Mutations in a minibinder designed against a Paenibacillus HNH endonuclease

The target was an HNH endonuclease from Paenibacillus.

Target sequence: MSAFGFHPVQKPKHKRNKPTAKQRGLISKDVYAAAMERSGGRCERCGKAGELQCAHLLRRWQIEGETMVNDVAMLCGPSVNSGTCHHYVDYTKEGKQWGYDFRERLYGR

Starting binder sequence: SLEAEFREYITAAYEEAIRRAERGENINEVFDDFMDDFPDYSPEERRVFLRVALRIAERGRGRSEVAERFFELVEEAREFAFQ

Co-folded model of the target and the binder:
């Protein structure tokens, strides 16, 4: 009875005009550049230079607004290789907690 | 029912997410896409979504390290959402 029912909770993604959480979580070139400058070209966890990736410290589905420079860290990568800091942050509970703690330090909390 | 509709949607979304991550996509990017509509759900919708997602991801545990990590991400999201 579509006339009396509420539609399913799930809205078709393709009908939306509002930005998705993914779109709000995009790392702009300005954010990337600011994070790289803050890092001095080195991994912000281990200090190694080279092969850095810009890692989210908070997931974009958790962010109410745009991803800002203090929501990201420059970490050695790639994230799929065990042994990198990006892998640590993305693939372990301890690494995710490190990411939350680092973000808190960036915000002065 | 809300649960039945979510079960159908989440089953398909989970399988696609696992395929992407096993092909080498970053698991957090894959998980963020899986959660893309979550902020738009009502509190009740969020509860049902995560309950169903957790059961589906739990059933997938042991398939791979990716599937195990994906289950952990769902578990963490539930803890985060309902602290």
């Amino acid at each position: 009875m579509s006339a009396f029912g509420f539609h399913p909770v799930q809205k078709p993604k393709h009908k939306r005009n509002k930005p998705t959480a993914k779109q709000r979580g995009l790392i702009s070139k300005d954010v990337y550049a600011a994070a790289m400058e803050r890092s001095g070209g080195r991994c912000e966890r281990c200090g190694k230079a080279g092969e850095l990736q810009c890692a989210h410290l908070l997931r974009r589905w958790q962010i109410e607004g745009e991803t800002m420079v203090n929501d990201v860290a420059m970490l050695c990568g790639p994230s799929v290789n065990s042994g990198t800091c990006h892998h640590y942050v993305d693939y372990t509970k301890e690494g995710k907690q490190w990411g939350y703690d680092f973000r808190e330090r960036l915000y002065g909390r | 029912s809300l649960e039945a509709e979510f079960r159908e949607y989440i089953t398909a979304a989970y399988e696609e997410a696992i395929r992407r991550a096993e092909r080498g996509e970053n698991i957090n990017e894959v998980f963020d896409d899986f959660m893309d509509d979550f902020p738009d759900y009502s509190p009740e919708e969020r509860r049902v979504f995560l309950r169903v997602a957790l059961r589906i991801a739990e059933r997938g545990r042991g398939r791979s390290e990716v599937a195990e990590r994906f289950f952990e991400l769902v578990e963490e999201a539930r803890e985060f959402a309902f602290q």

Every structure and binding outcome reported here was computed, and none was measured in an experiment.

Round 1. The binder received glutamate in place of Asp36, in its second helix. The starting design could not be placed reliably on the target, so the aspartate had no assignable contacts. Computed binding stayed about the same. The longer acid left the placement unresolved, and the starting design remained the running best.

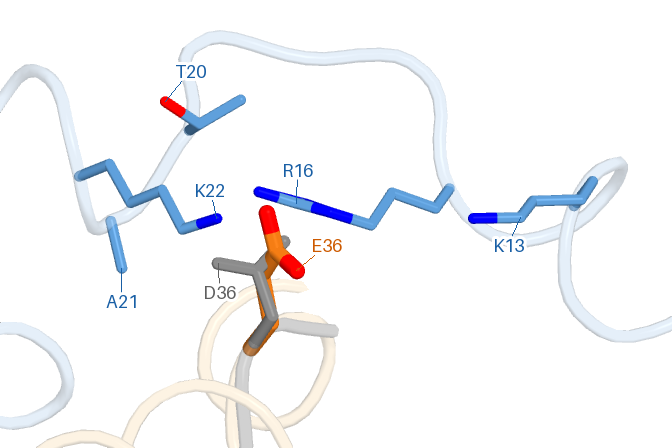
Glutamate (new side chain, orange) in place of Asp36 (old side chain, gray), with target Arg16, Thr20 and Ala21 (blue). Here and below, any dashes link polar atoms that lie close in one sampled model; only those that persist from model to model count as bonds in the text.

Round 2. Histidine was tried in place of Phe71, a fourth-helix residue whose contacts were likewise unknown. Predicted binding was essentially unchanged, and the mutation was dropped. The histidine found no consistent partner on the target.

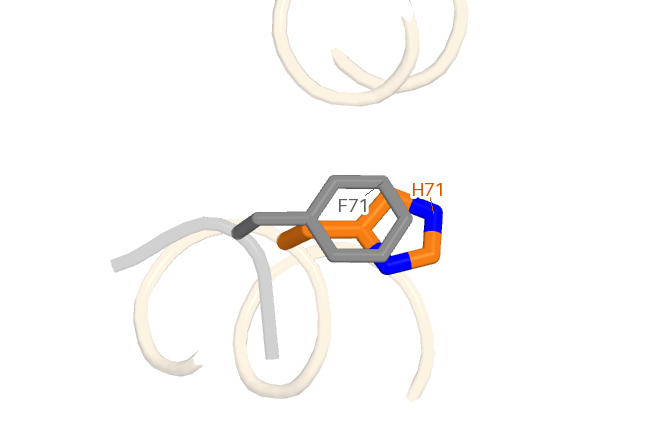
Histidine in place of Phe71, with no target residue near enough to draw.

Round 3. Leucine was put in place of Pro39 in the second helix, another residue without defined contacts. This was predicted to strengthen binding, and the variant became the running best. The leucine lightly brushed target Arg24, Trp61, Ile63 and Glu64. It may have supplied extra nonpolar surface, or removing proline may have eased a backbone constraint.

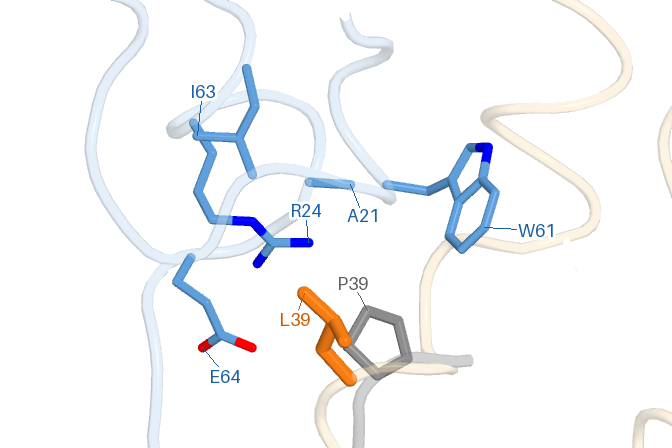
Leucine in place of Pro39, with target Arg24, Trp61, Ile63 and Glu64.

Round 4. Glutamate in place of the loosely engaged Leu39 was combined with proline in place of Val66, a fourth-helix residue with no persistent target contact. Computed binding went up, and both mutations were carried forward. The binder repositioned, and Glu39 formed salt bridges with target Arg16 and Arg24 and a hydrogen bond to the backbone of target Ala21, while Pro66 stayed unengaged. Charge pairing plausibly helped in this arrangement, although neither mutation was tested alone.

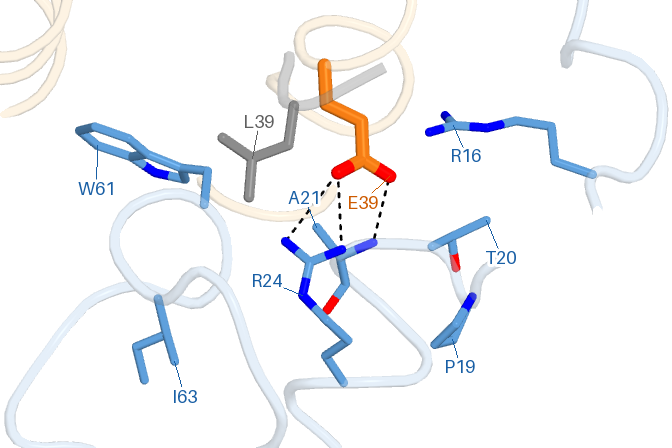
Glutamate in place of Leu39, with target Arg16, Ala21 and Arg24.

Round 5. Leucine was introduced in place of Asn28, which lay in the second helix against target Arg59 and Asp90 and hydrogen-bonded to the latter. The mutation was predicted to boost binding greatly and joined the running best. Leu28 rested against target Asp90 and Tyr91, whose aromatic ring probably suited a nonpolar neighbour. The binder also shifted, giving up some hydrogen bonds from Glu25 and Asn26 while gaining salt bridges from Asp40 to target Lys18 and from Glu79 to target Lys93, so the benefit may have extended beyond the mutated site.

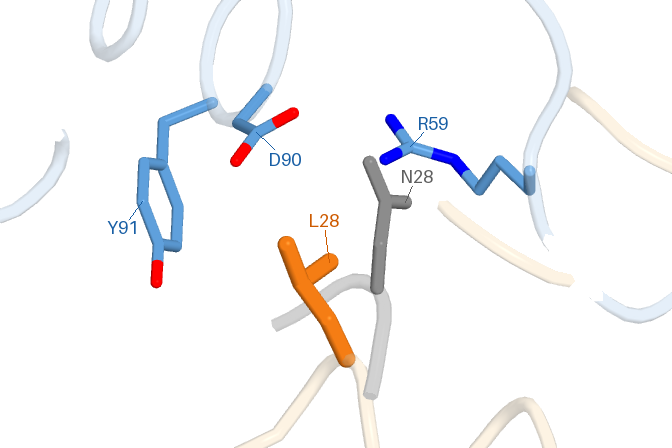
Leucine in place of Asn28, with target Arg59, Asp90 and Tyr91.

Round 6. Leucine in place of Glu39 was paired with glutamate in place of Asp40. Glu39 had formed a salt bridge with target Arg24, and Asp40 with target Arg16 and Lys18. The variant was predicted to bind better and became the running best. Leu39 now lay against target Gln62 and Glu64, Glu40 touched target Lys18 without a salt bridge, and binder Phe80 reached target Trp61. Closer packing may have outweighed the lost charge pairs, but the two mutations' contributions could not be separated.

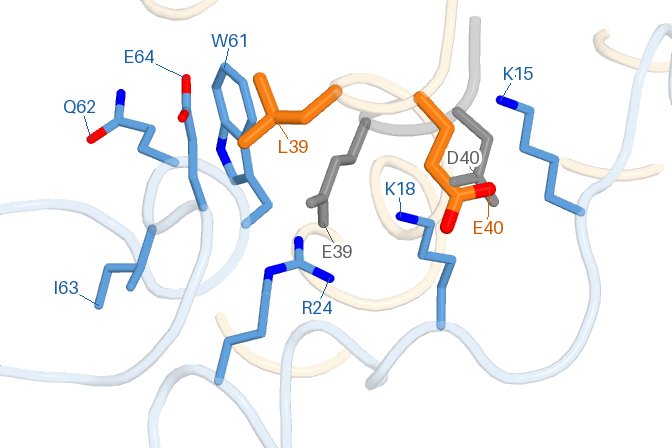
Leucine in place of Glu39 and glutamate in place of Asp40, with target Lys18, Arg24, Gln62 and Glu64.

Round 7. Leucine was tried in place of Asp36, which touched target Thr20 and hydrogen-bonded to the backbone of target Ala21. Computed binding went down sharply, and the running best was retained. Leucine contacted both residues and its backbone bonded to target Arg24, but the hydrogen bond to Ala21 disappeared. The binder moved, breaking its salt bridges to target Lys13 and Arg59. This position probably needed a side chain able to accept a hydrogen bond.

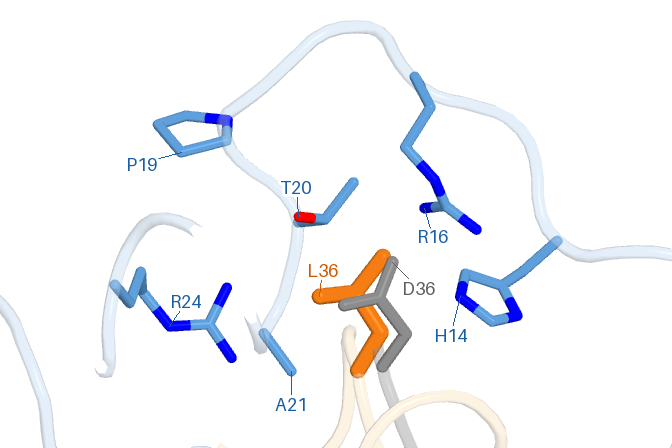
Leucine in place of Asp36, with target Thr20, Ala21 and Arg24.

Round 8. The fourth helix received valine in place of Glu76, a salt-bridge partner of target Arg59. This was predicted to destabilize the complex substantially and was not kept. Valine met target Tyr100 instead, and binder Asp32 took over the pairing with Arg59, while the links from Asn26 to target Tyr91 and from Glu45 to target Lys13 were lost. A small nonpolar contact apparently could not replace a well-positioned charge.

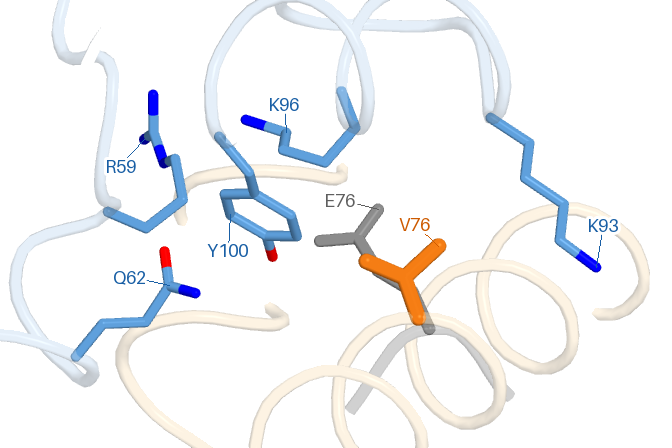
Valine in place of Glu76, with target Arg59, Lys96 and Tyr100.

Round 9. Glutamine in place of Glu40, which leaned on target Lys18, was combined with methionine in place of Glu79, which by now only grazed target Lys93 from the fourth helix. Predicted binding held level, leaving the running best as it was. Gln40 kept the Lys18 contact and Met79 had no regular partner, suggesting that neither charge was essential. Binder Glu45 also let go of target Lys13 without an evident net cost.

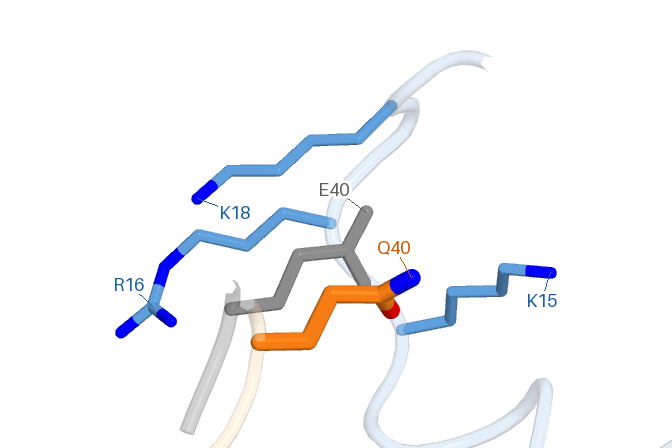
Glutamine in place of Glu40, with target Lys15, Arg16 and Lys18.

Round 10. Glutamate was put in place of both Leu28, which adjoined target Asp90 and Tyr91, and Phe80, which lay against target Trp61, Gln62 and Tyr100 from the fourth helix. The variant was predicted to bind far worse and was discarded. Glu28 formed salt bridges with target Arg59 and Lys96 but sat close to the negatively charged Asp90, while Glu80 hydrogen-bonded to Gln62 and Tyr100 and lost Trp61. Charge repulsion, lost aromatic packing or both could have been responsible.

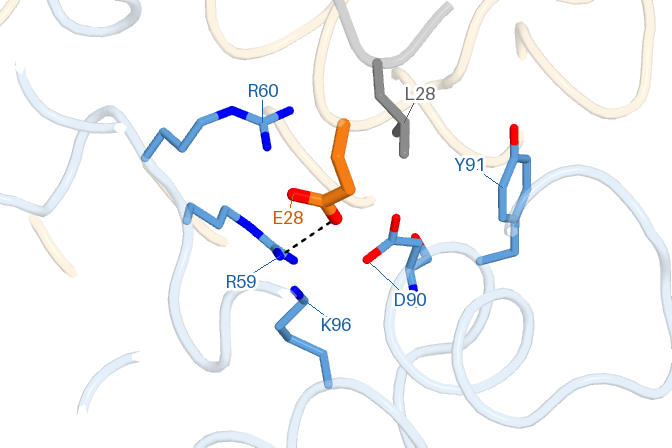
Glutamate in place of Leu28, with target Arg59, Asp90, Tyr91 and Lys96.

Round 11. Isoleucine in place of Met35, in the second helix, accompanied aspartate in place of Phe80. Both original side chains had rested on target Trp61. Together the mutations were predicted to weaken binding severely, and neither was kept. Ile35 still touched Trp61 and Asp80 hydrogen-bonded to target Trp61 and Gln62, but the binder shifted, pulling its Phe38 off Trp61 and its Leu28 off target Tyr91. A small acid seemed a poor substitute for the aromatic ring, although the branched isoleucine may also have contributed.

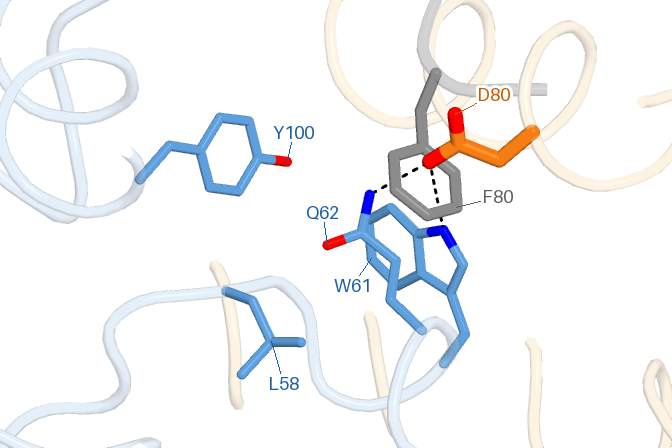
Aspartate in place of Phe80, with target Trp61, Gln62 and Tyr100.

Round 12. Arginine was introduced in place of Glu8, a first-helix residue in contact with target Val9. Computed binding showed no clear change, and the running best stood. The arginine only skimmed Val9. Tolerance of a charge reversal suggested that this contact with a nonpolar residue depended little on charge.

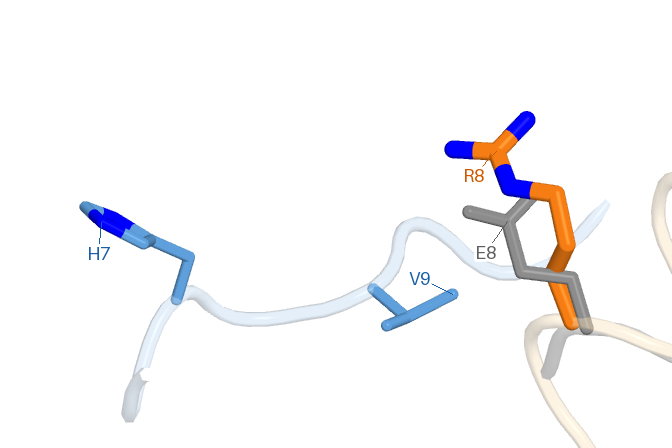
Arginine in place of Glu8, with target His7 and Val9.

Round 13. Serine was tried in place of Leu39, which sat against target Gln62 and Glu64. The mutation was predicted to diminish binding markedly and was dropped. Serine hydrogen-bonded to target Arg24 but made neither of leucine's contacts, and binder Glu45 parted from target Lys13. The small polar side chain probably left too much of this surface uncovered.

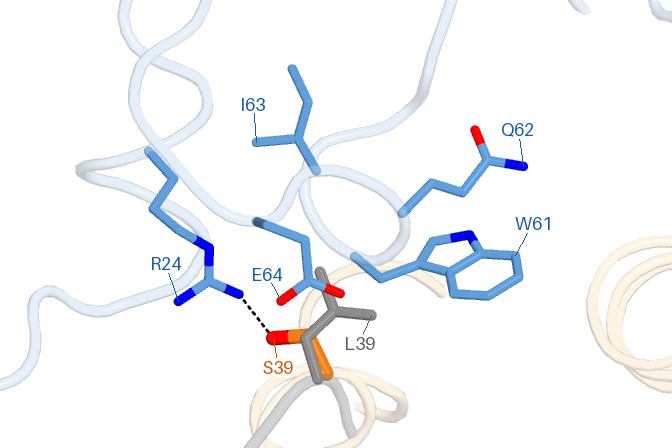
Serine in place of Leu39, with target Arg24, Gln62 and Glu64.

Round 14. The binder received glutamine in place of Glu79, which made only glancing contact with target Lys93. The predicted stability of the complex was about the same, so the running best was retained. Like methionine earlier, glutamine found no lasting partner, consistent with a peripheral position.

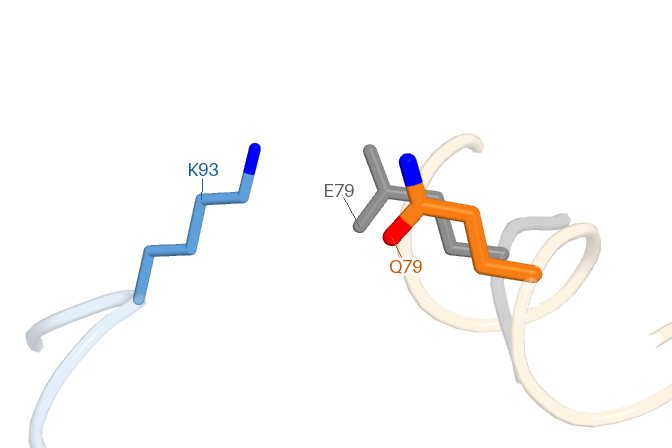
Glutamine in place of Glu79, with target Lys93.

Round 15. Valine in place of binder Phe6 was combined with leucine in place of Phe80. The former ring had touched target Pro12 from the first helix, and the latter target Trp61, Gln62 and Tyr100. Computed binding went down steeply, and both mutations were set aside. In the rearranged complex, Val6 met the target's own Phe6, and Leu80 retained only Trp61. Smaller aliphatic side chains may have lacked the reach of the rings, though the loss could not be assigned to either site.

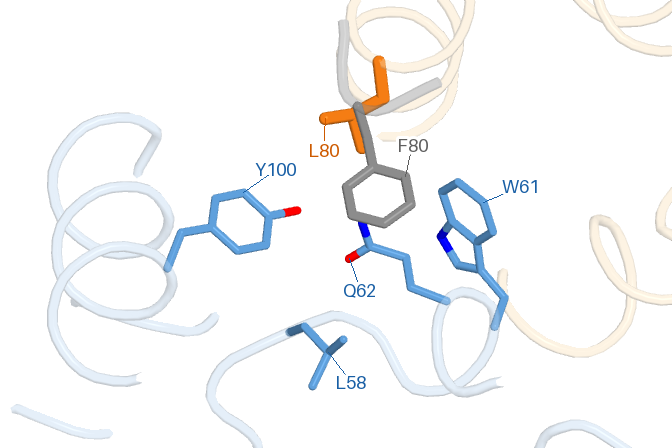
Leucine in place of Phe80, with target Leu58, Trp61, Gln62 and Tyr100.

Round 16. Glutamate was again put in place of Asp36, which now contacted target Thr20 and the backbone of target Ala21. Predicted binding hardly moved, and the aspartate stayed in the running best. Glutamate preserved the hydrogen bond to Ala21 and otherwise made the same local contacts as leucine in round 7. The comparison suggested that the carboxylate mattered more than side-chain length.

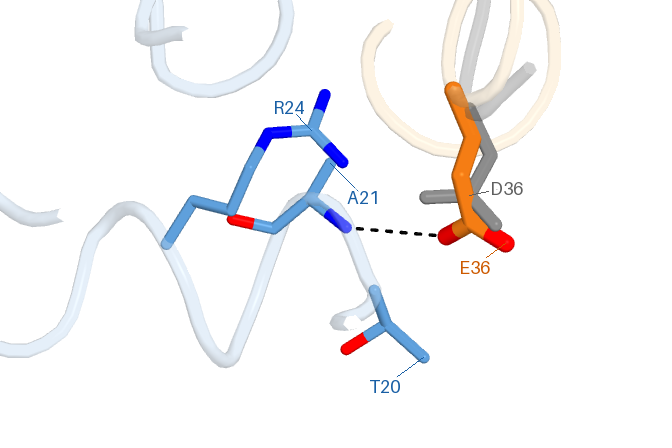
Glutamate in place of Asp36, with target Thr20, Ala21 and Arg24.

Round 17. Aspartate in place of Glu8, which touched target Val9, was paired with leucine in place of Glu45, a third-helix residue salt-bridged to target Lys13. The pair was predicted to destabilize the complex greatly and was not carried forward. Neither new side chain held on to the target. The binder moved, and its Asp37, Phe38 and Leu39 lost contacts with target Lys11, Trp61 and Gln62, respectively. The earlier tolerance at position 8 made position 45 the likelier cause.

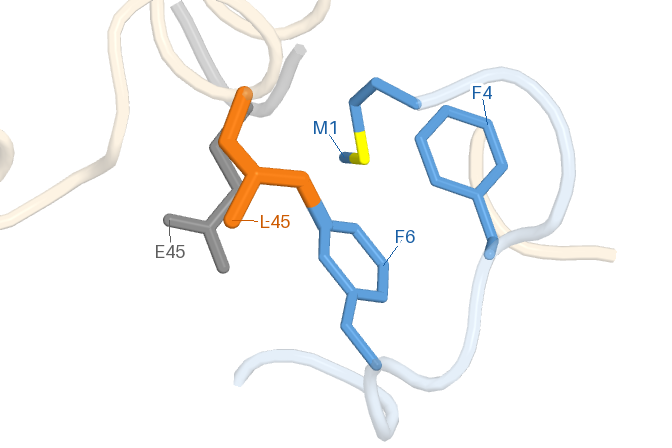
Leucine in place of Glu45, with the old binder overlaid on the new arrangement and target Met1, Phe4 and Phe6 drawn.

Round 18. Leucine was tested alone in place of Glu45, the partner of target Lys13. This variant was predicted to bind much worse, and the running best was unchanged. Leu45 had no stable partner, and binder contacts with target Lys11, Trp61 and Tyr91 were lost elsewhere. The mutation therefore sufficed for a large loss, perhaps because the acid helped position the target's lysine-rich N-terminal segment. The broken salt bridge was not a full explanation, since it had also vanished in rounds 9 and 16 without a predicted penalty.

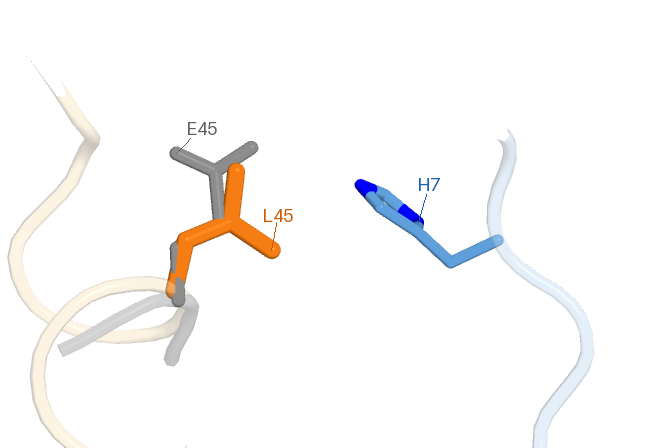
Leucine in place of Glu45, with the old binder overlaid on the new arrangement and target His7 drawn.

Round 19. Glutamate in place of Leu39, which contacted target Gln62 and Glu64, came with isoleucine in place of Gly60, a third-helix residue with no regular target partner. The combination was predicted to weaken binding and was dropped. The binder shifted, Glu39 formed a salt bridge with target Arg24, and Ile60 remained unengaged. Glutamate had accompanied a gain in round 4, when leucine was only loosely seated, so its value may have depended on the packing it displaced. An effect of Ile60 could not be excluded.

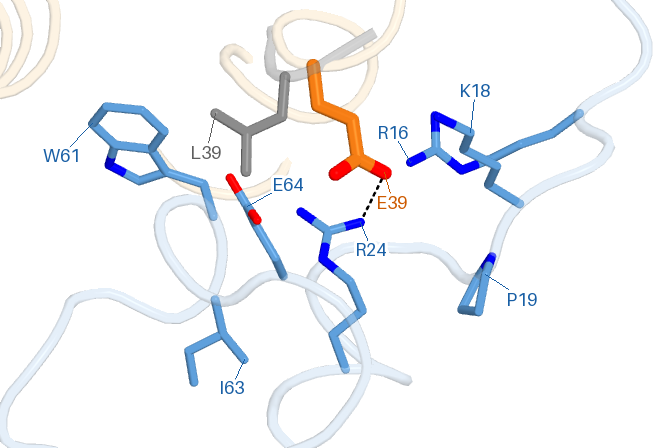
Glutamate in place of Leu39, with target Arg24, Trp61, Ile63 and Glu64.

The best design overall was that of round 6, with leucine in place of Asn28 and of Pro39, glutamate in place of Asp40, and proline in place of Val66. It was predicted to bind far better than the starting design, and its interface was modelled with confidence.

Final binder sequence: SLEAEFREYITAAYEEAIRRAERGENILEVFDDFMDDFLEYSPEERRVFLRVALRIAERGRGRSEPAERFFELVEEAREFAFQ

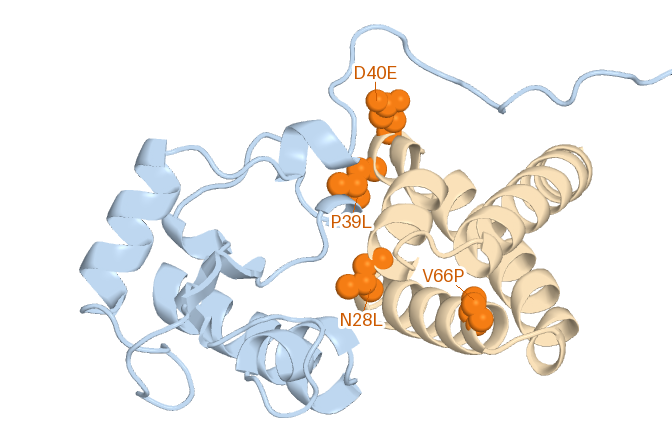
The final complex, with the target in pale blue, the binder in pale orange and side chains that differ from the start as orange spheres.

The predictions favored a binder that surrounded target Trp61 and its neighbours with sizeable nonpolar side chains. Binder Phe31, Met35, Phe38 and Phe80, together with the small Ala77, contacted the tryptophan, Leu39 covered target Gln62 and Glu64, and Leu28 met target Asp90 and Tyr91. Single mutations supported both leucines. The case for an aromatic ring at position 80 was consistent but less direct, because every replacement came with a second mutation.

Around this core, the predictions favored acids at particular binder positions: aspartate or glutamate at 36 for the backbone of target Ala21, glutamate at 76 for target Arg59, and glutamate at 45 near target Lys13. Charge appeared to matter little at positions 8, 40 and 79. The changes to avoid, on this computed evidence, were nonpolar side chains at 36, 45 or 76, a small polar one at 39, and probably an acid at 28 or an acidic or smaller residue at 80.